Q: Which residue stands out at this site on the bacterial enamine deaminase RidA?

A: A glycine just past the end of a helix. Having no side chain, it leaves the backbone exposed, with alanines nearby and charged residues farther out. All structures and binding effects here are computed, not measured.

Q: The target sequence is MEKIYLQPSSVPKPAGDYSQGLKVKGGTLVVISGQVAWDVQGNLVGKGDFRAQTRQVFENLKNMLASAGATFKDVVKLGIFLKNREDFAAFREIRAQYLTPPFPPTTLLVVKDLAREEWLLEVEAMAVVEL

The starting minibinder, our first reference, is QKKLTEAEFFEELMDQLDKDKKKMSPKQAREANRILRQAHLAEDKEGYYQEHKEELKSLGMNVAELDEILARFRQ

Computed backbone of the complex, before any changes:
Amino acid sequence: MEKIYLQPSSVPKPAGDYSQGLKVKGGTLVVISGQVAWDVQGNLVGKGDFRAQTRQVFENLKNMLASAGATFKDVVKLGIFLKNREDFAAFREIRAQYLTPPFPPTTLLVVKDLAREEWLLEVEAMAVVEL
Amino acid sequence: QKKLTEAEFFEELMDQLDKDKKKMSPKQAREANRILRQAHLAEDKEGYYQEHKEELKSLGMNVAELDEILARFRQ
């Protein structure tokens, strides 16, 4: 398996905690549905509490990754969907507790709504691992 | 001492690899990485680890630390 981060001179450098691109040859692709702030009982964790919801989302991602023999270091793409723009700073602080450089290619959007009103964020991931 | 969940167990294995790989060639690190991920995914994690313990040691892993991690998960 080979991973090459892409940053051609014709494309601006990232303005945040992400990479512009990642080329992968070989390995096993792991695709993870968007995670929301539910526990194993299907109960909302952290009603009205963005930080608590974010930690639960990242713990769910960690468990999904581990089930495929992956860690956050194996992530090659993140999709991040925030309900409120004001929560971006808090999201960055918590993400830094789970991800370290080099950061994966990332799409982050502020959305009108998620599938349920009580969810304040959703995060999807793709990883590639060599097993 | 706290019992490890499966995800915490895997995180501890990968943290130990990150420490030990500083003394490994890239090829040795990739092989140790592959074995540890397979041990985590194995139905019999203890059995898989014991079967590959000498190989892990020869690659440069601190098997005493791996033994302790496994013991915390097993309890």

With R34I and R74L, is the binder predicted to be stronger or weaker?

A: Stronger. Binder R34 touches target L131; I34 lies against both L131 and E130, and binder R30 gains a salt bridge to E130. Isoleucine plausibly suits the nonpolar leucine, though the credit cannot be separated from R74L, which has no lasting target contact before or after. This variant becomes the reference.

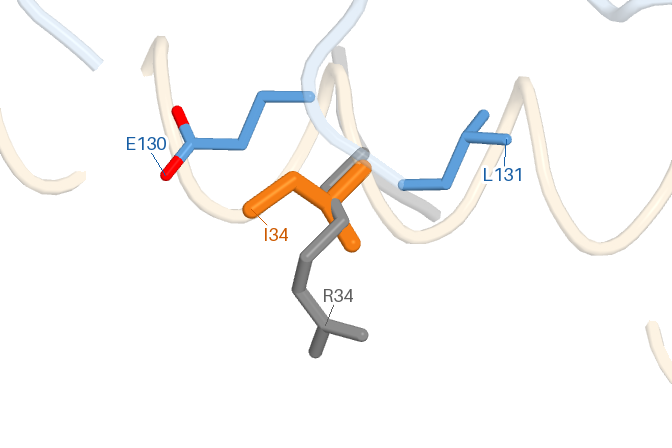
R34I near target E130 and L131, with the old side chain gray, the new one orange and the target's residues blue. In every panel, a dashed line is a polar contact in that particular model; the description keeps to bonds found in a majority of the models.

Q: Claim: R37K with L41R improves predicted binding. Agree or disagree?

A: Disagree; it is far worse, with no reliable placement on the target. In the reference, binder R37 hydrogen-bonds to the backbone of target G69, forms a salt bridge with D74 and touches L131. Binder L41 rests against target A68, G69 and L131. Lysine may not reproduce arginine's bonding, and R41 brings charge to a nonpolar patch. Neither change is kept.

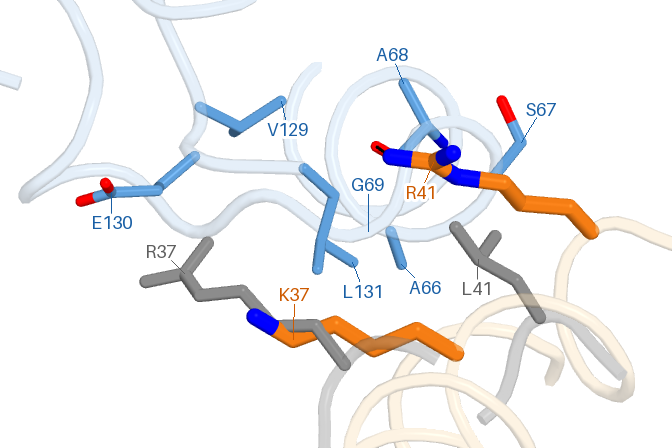
L41R and R37K beside target A68, G69 and L131.

Q: What do F10N and I34H do to predicted affinity?

A: They lower it sharply, leaving the docking uncertain. Binder F10 covers target A66, G69, A70 and T71, while I34 meets the target's tail. Both replacements are more polar, and probably cover these surfaces poorly. The reference stands.

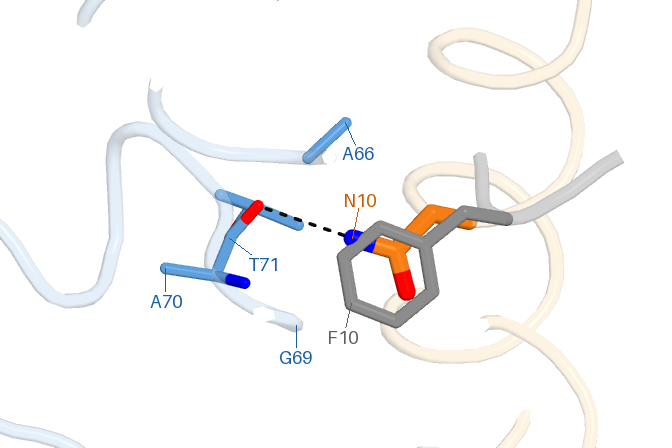
F10N beside target A66, G69, A70 and T71.

Q: Would swapping in E11Q and R30T be a predicted upgrade?

A: No, a downgrade, so both are dropped. Binder E11 loses its salt bridge to target K62, and Q11 only grazes T71. Binder T30 merely brushes target E130, where R30 forms a salt bridge. The missing charge pairs likely explain the decline, in unknown shares.

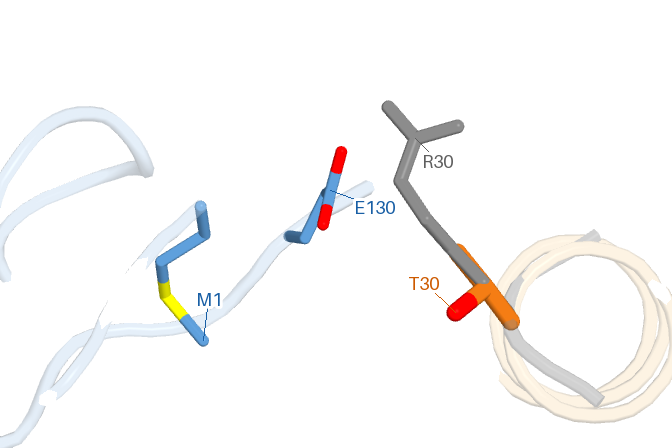
R30T with target M1 and E130.

Q: True or false: F10T with D18Y strengthens modelled binding.

A: False; it gets much weaker, and no dependable complex emerges. Threonine offers less surface than binder F10 to the patch around target G69, and tyrosine cannot replace binder D18's salt bridge to target K73. Either could be responsible, and neither stays.

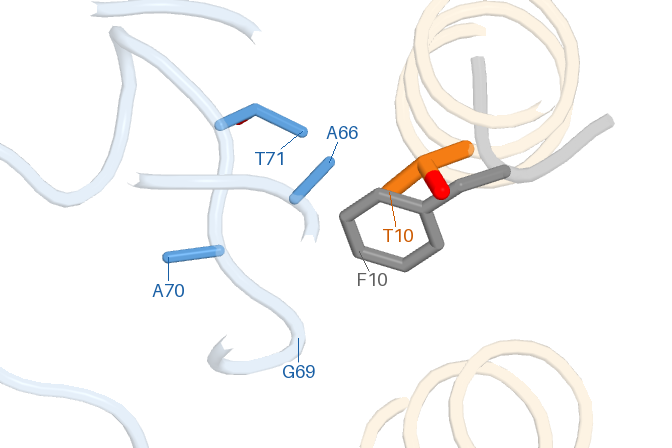
F10T beside target A66, G69, A70 and T71.

Q: Do I34R and L41F make a stronger or weaker binder in the prediction?

A: A far weaker one, without a trustworthy position, so the reference holds. The starting design docks with R34, so suspicion falls on F41, whose ring may not fit where leucine meets target A68, G69 and L131.

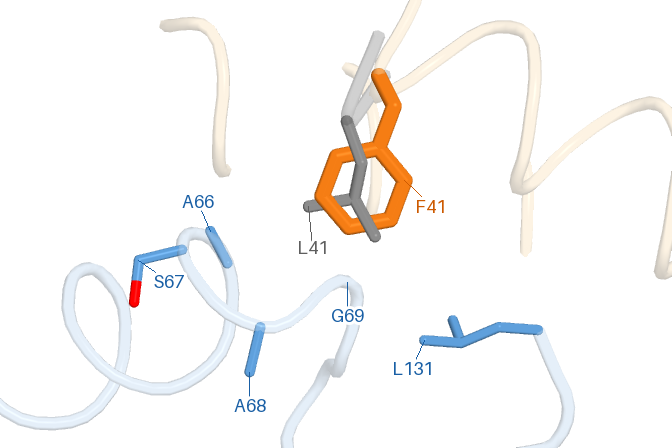
L41F beside target A68, G69 and L131.

Q: Claim: R30Y with L41Q is a better predicted binder. Agree?

A: No, it is much worse, and its binding mode is unresolved. Tyrosine lacks binder R30's charge for target E130, while glutamine puts a polar amide at L41's nonpolar contact. Both are discarded.

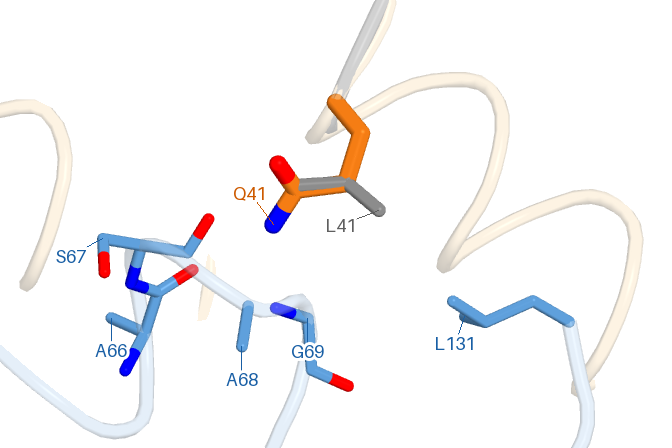
L41Q near target A68, G69 and L131, with the variant laid onto the reference pose.

Q: How do F10L and K22P affect computed affinity?

A: They raise it. Binder L10 meets target A66, G69, A70 and T71, just as F10 does. Binder A7 now touches target K62 and binder D15 forms a salt bridge with K73, although binder M14 loses target T71. Leucine may let the first helix settle differently, but K22P could contribute despite making no steady contact. Both enter the reference.

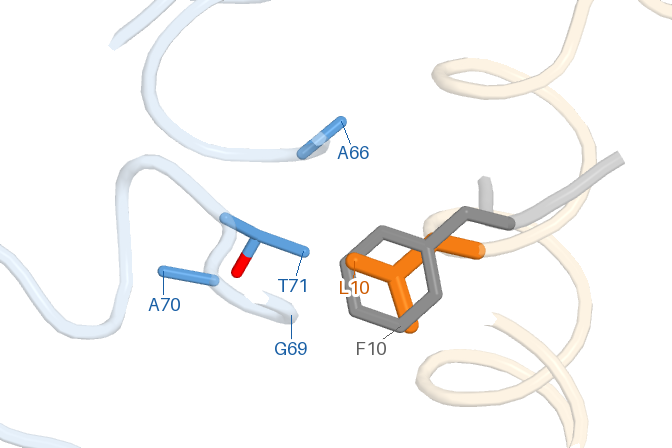
F10L beside target A66, G69, A70 and T71.

Q: Suppose L10Y and H40E go in. Is that an upgrade for predicted binding?

A: No, a steep downgrade, with no convincing docking. Tyrosine adds bulk and a hydroxyl at binder L10's patch. Binder H40 touches target A66 and hydrogen-bonds to its backbone, presumably as a donor, a role charged glutamate cannot fill. The reference is unchanged.

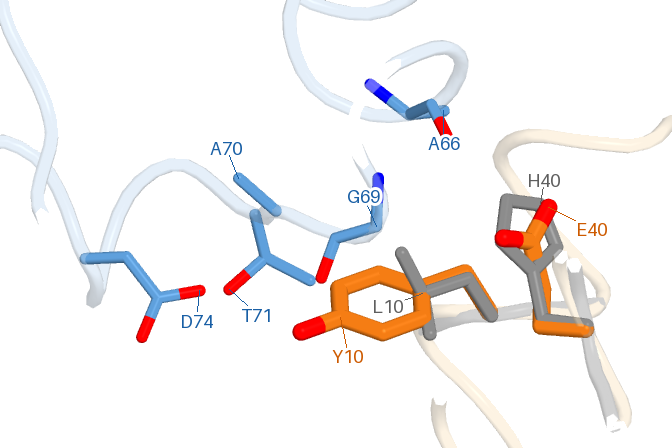
L10Y and H40E near target A66, G69 and T71, with the variant laid onto the reference pose.

Q: True or false: R37M with L41M tightens predicted binding.

A: False; it weakens greatly, and the placement becomes unreliable. Methionine cannot supply binder R37's bonds to target G69 and D74. At binder position 41 it stays nonpolar but loses leucine's branched shape, which may also matter. Neither is retained.

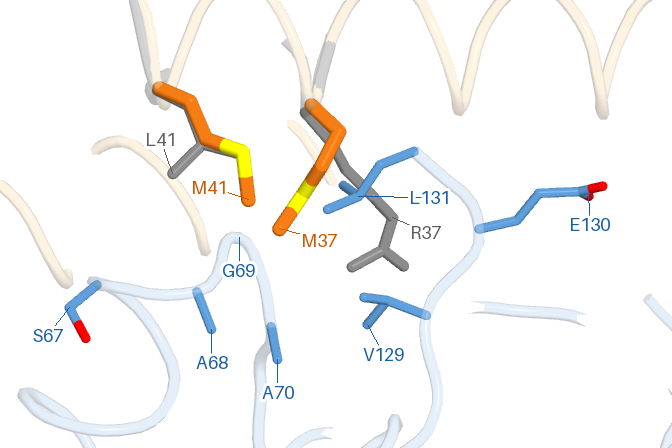
R37M and L41M near target A68, G69 and L131, with the variant laid onto the reference pose.

Q: Stronger or weaker, as modelled, with R30A and L41I?

A: Much weaker, with no settled position, so both are set aside. Alanine removes the binder's salt bridge to target E130. Yet the earlier T30 variant still docks without it, hinting that isoleucine's different branching fits poorly against target A68, G69 and L131.

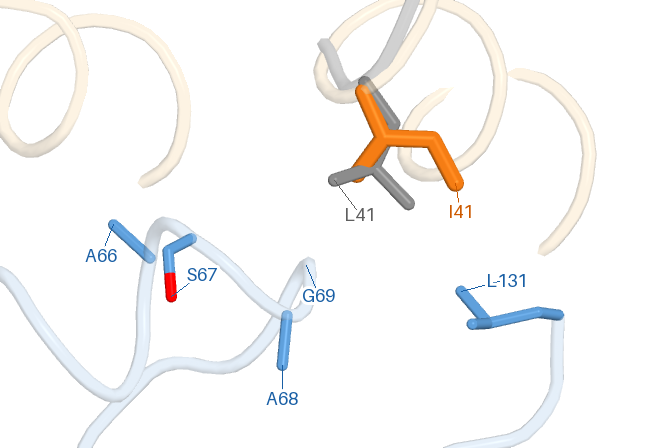
L41I beside target A68, G69 and L131.

Q: Claim: R30E with R37M improves computed binding. Agree or disagree?

A: Disagree; it is far worse, and the complex is uncertain. Binder E30 would face a like charge in target E130, and M37 again cannot bond with target G69 or D74 as arginine does. The reference keeps both arginines.

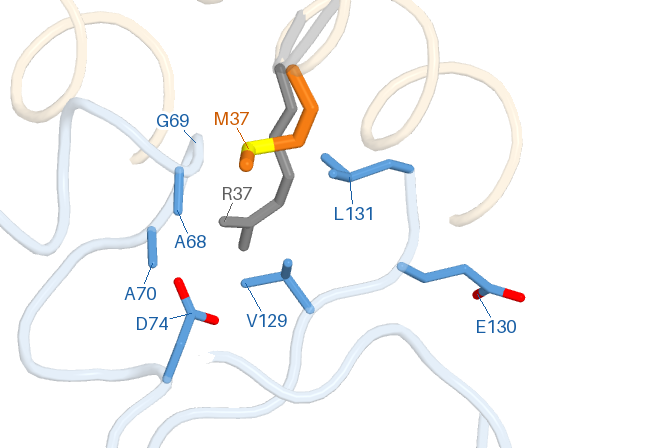
R37M near target G69, D74 and L131, with the variant laid onto the reference pose.

Q: What happens to predicted affinity with K19R and N33S?

A: It rises, and this variant becomes the reference. Neither position holds a steady target contact before or after. Binder M14 regains target T71, but the contacts do not explain how these changes help.

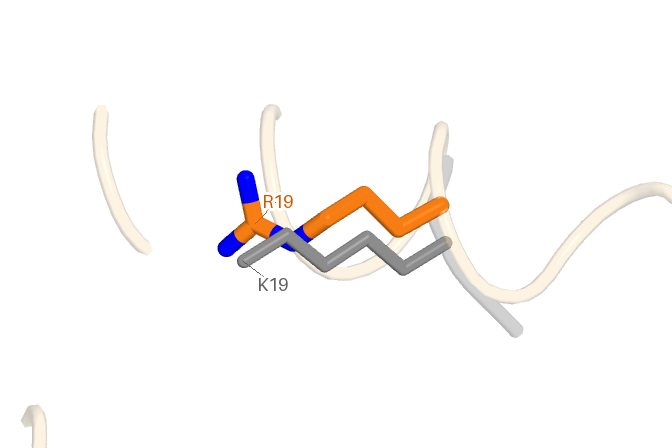
K19R, with no target residue close enough to be drawn.

Q: Would L10T and R37V be a predicted upgrade?

A: No, a large downgrade, lacking any dependable docking. Short threonine probably covers less of the patch around target G69 than binder L10 does, and valine has neither the reach nor the charge for target D74. Both are dropped.

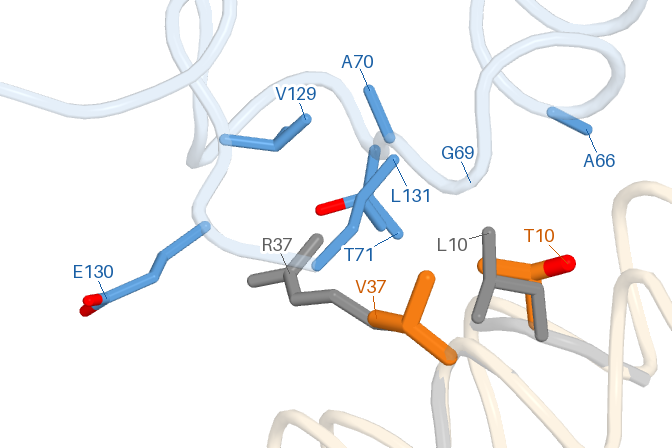
R37V and L10T near target G69, T71 and L131, with the variant laid onto the reference pose.

Q: True or false: R19K with L70M strengthens predicted binding.

A: False; it is essentially unchanged, and the reference stays. Neither binder position keeps contact with the target in either form. Restoring lysine at little apparent cost suggests R19 is dispensable, unless M70 compensates.

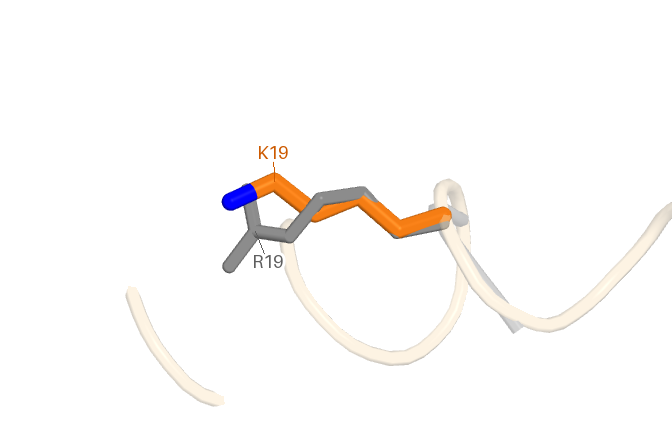
R19K, with no target residue near enough to be shown.

Q: Do L10M and L41F give a stronger or weaker modelled binder?

A: A far weaker one, with no credible placement, so neither is kept. Both leucines normally flank target G69. F41 again accompanies a lost fit, perhaps through crowding, so methionine's own effect remains unknown.

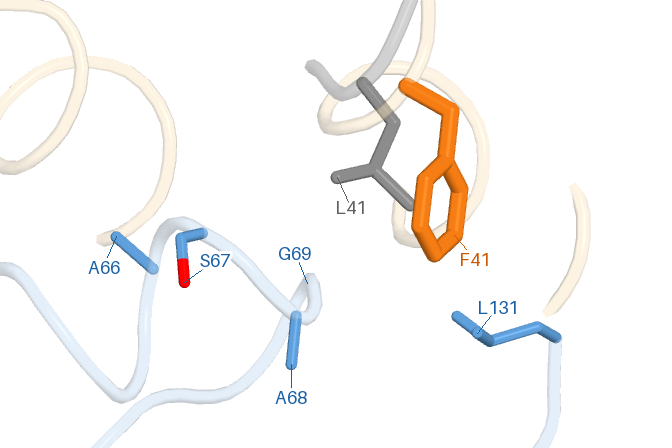
L41F near target A68, G69 and L131, with the variant laid onto the reference pose.

Q: Which design comes out best overall?

A: The one carrying F10L, K19R, K22P, N33S, R34I and R74L. It is predicted to bind far better than the start, with a confidently modelled interface.

Its sequence is QKKLTEAEFLEELMDQLDRDKPKMSPKQAREASIILRQAHLAEDKEGYYQEHKEELKSLGMNVAELDEILARFLQ

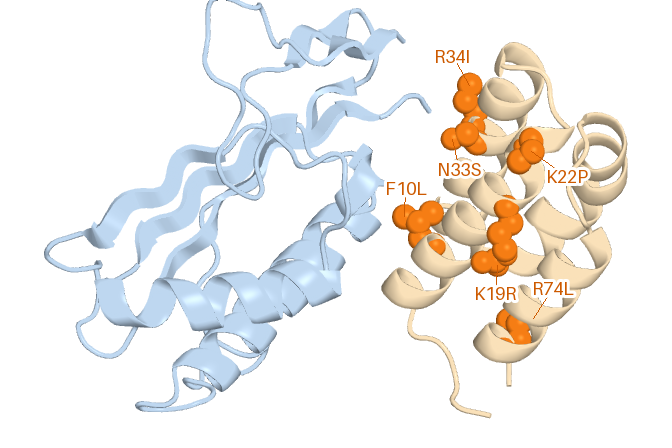
The final complex, target pale blue and binder pale orange, with side chains that differ from the start as orange spheres.

Q: What does this target want from a binder?

A: The predictions favor nonpolar cover around target G69: leucine at binder positions 10 and 41, with phenylalanine also workable at 10. Binder I34 lies against target E130 and L131, and M14 against T71. They favor binder R37 for bonding to target G69's backbone and D74, and H40 for target A66's backbone. Around that center they favor complementary charges: binder E11 with target K62, binder D15 and D18 with target K73, and binder R30 with target E130.

They disfavor polar residues at binder position 10, any tested replacement of R37 or L41, and stripping the surrounding charge pairs. Because the changes come in pairs, these preferences are inferences rather than isolated effects.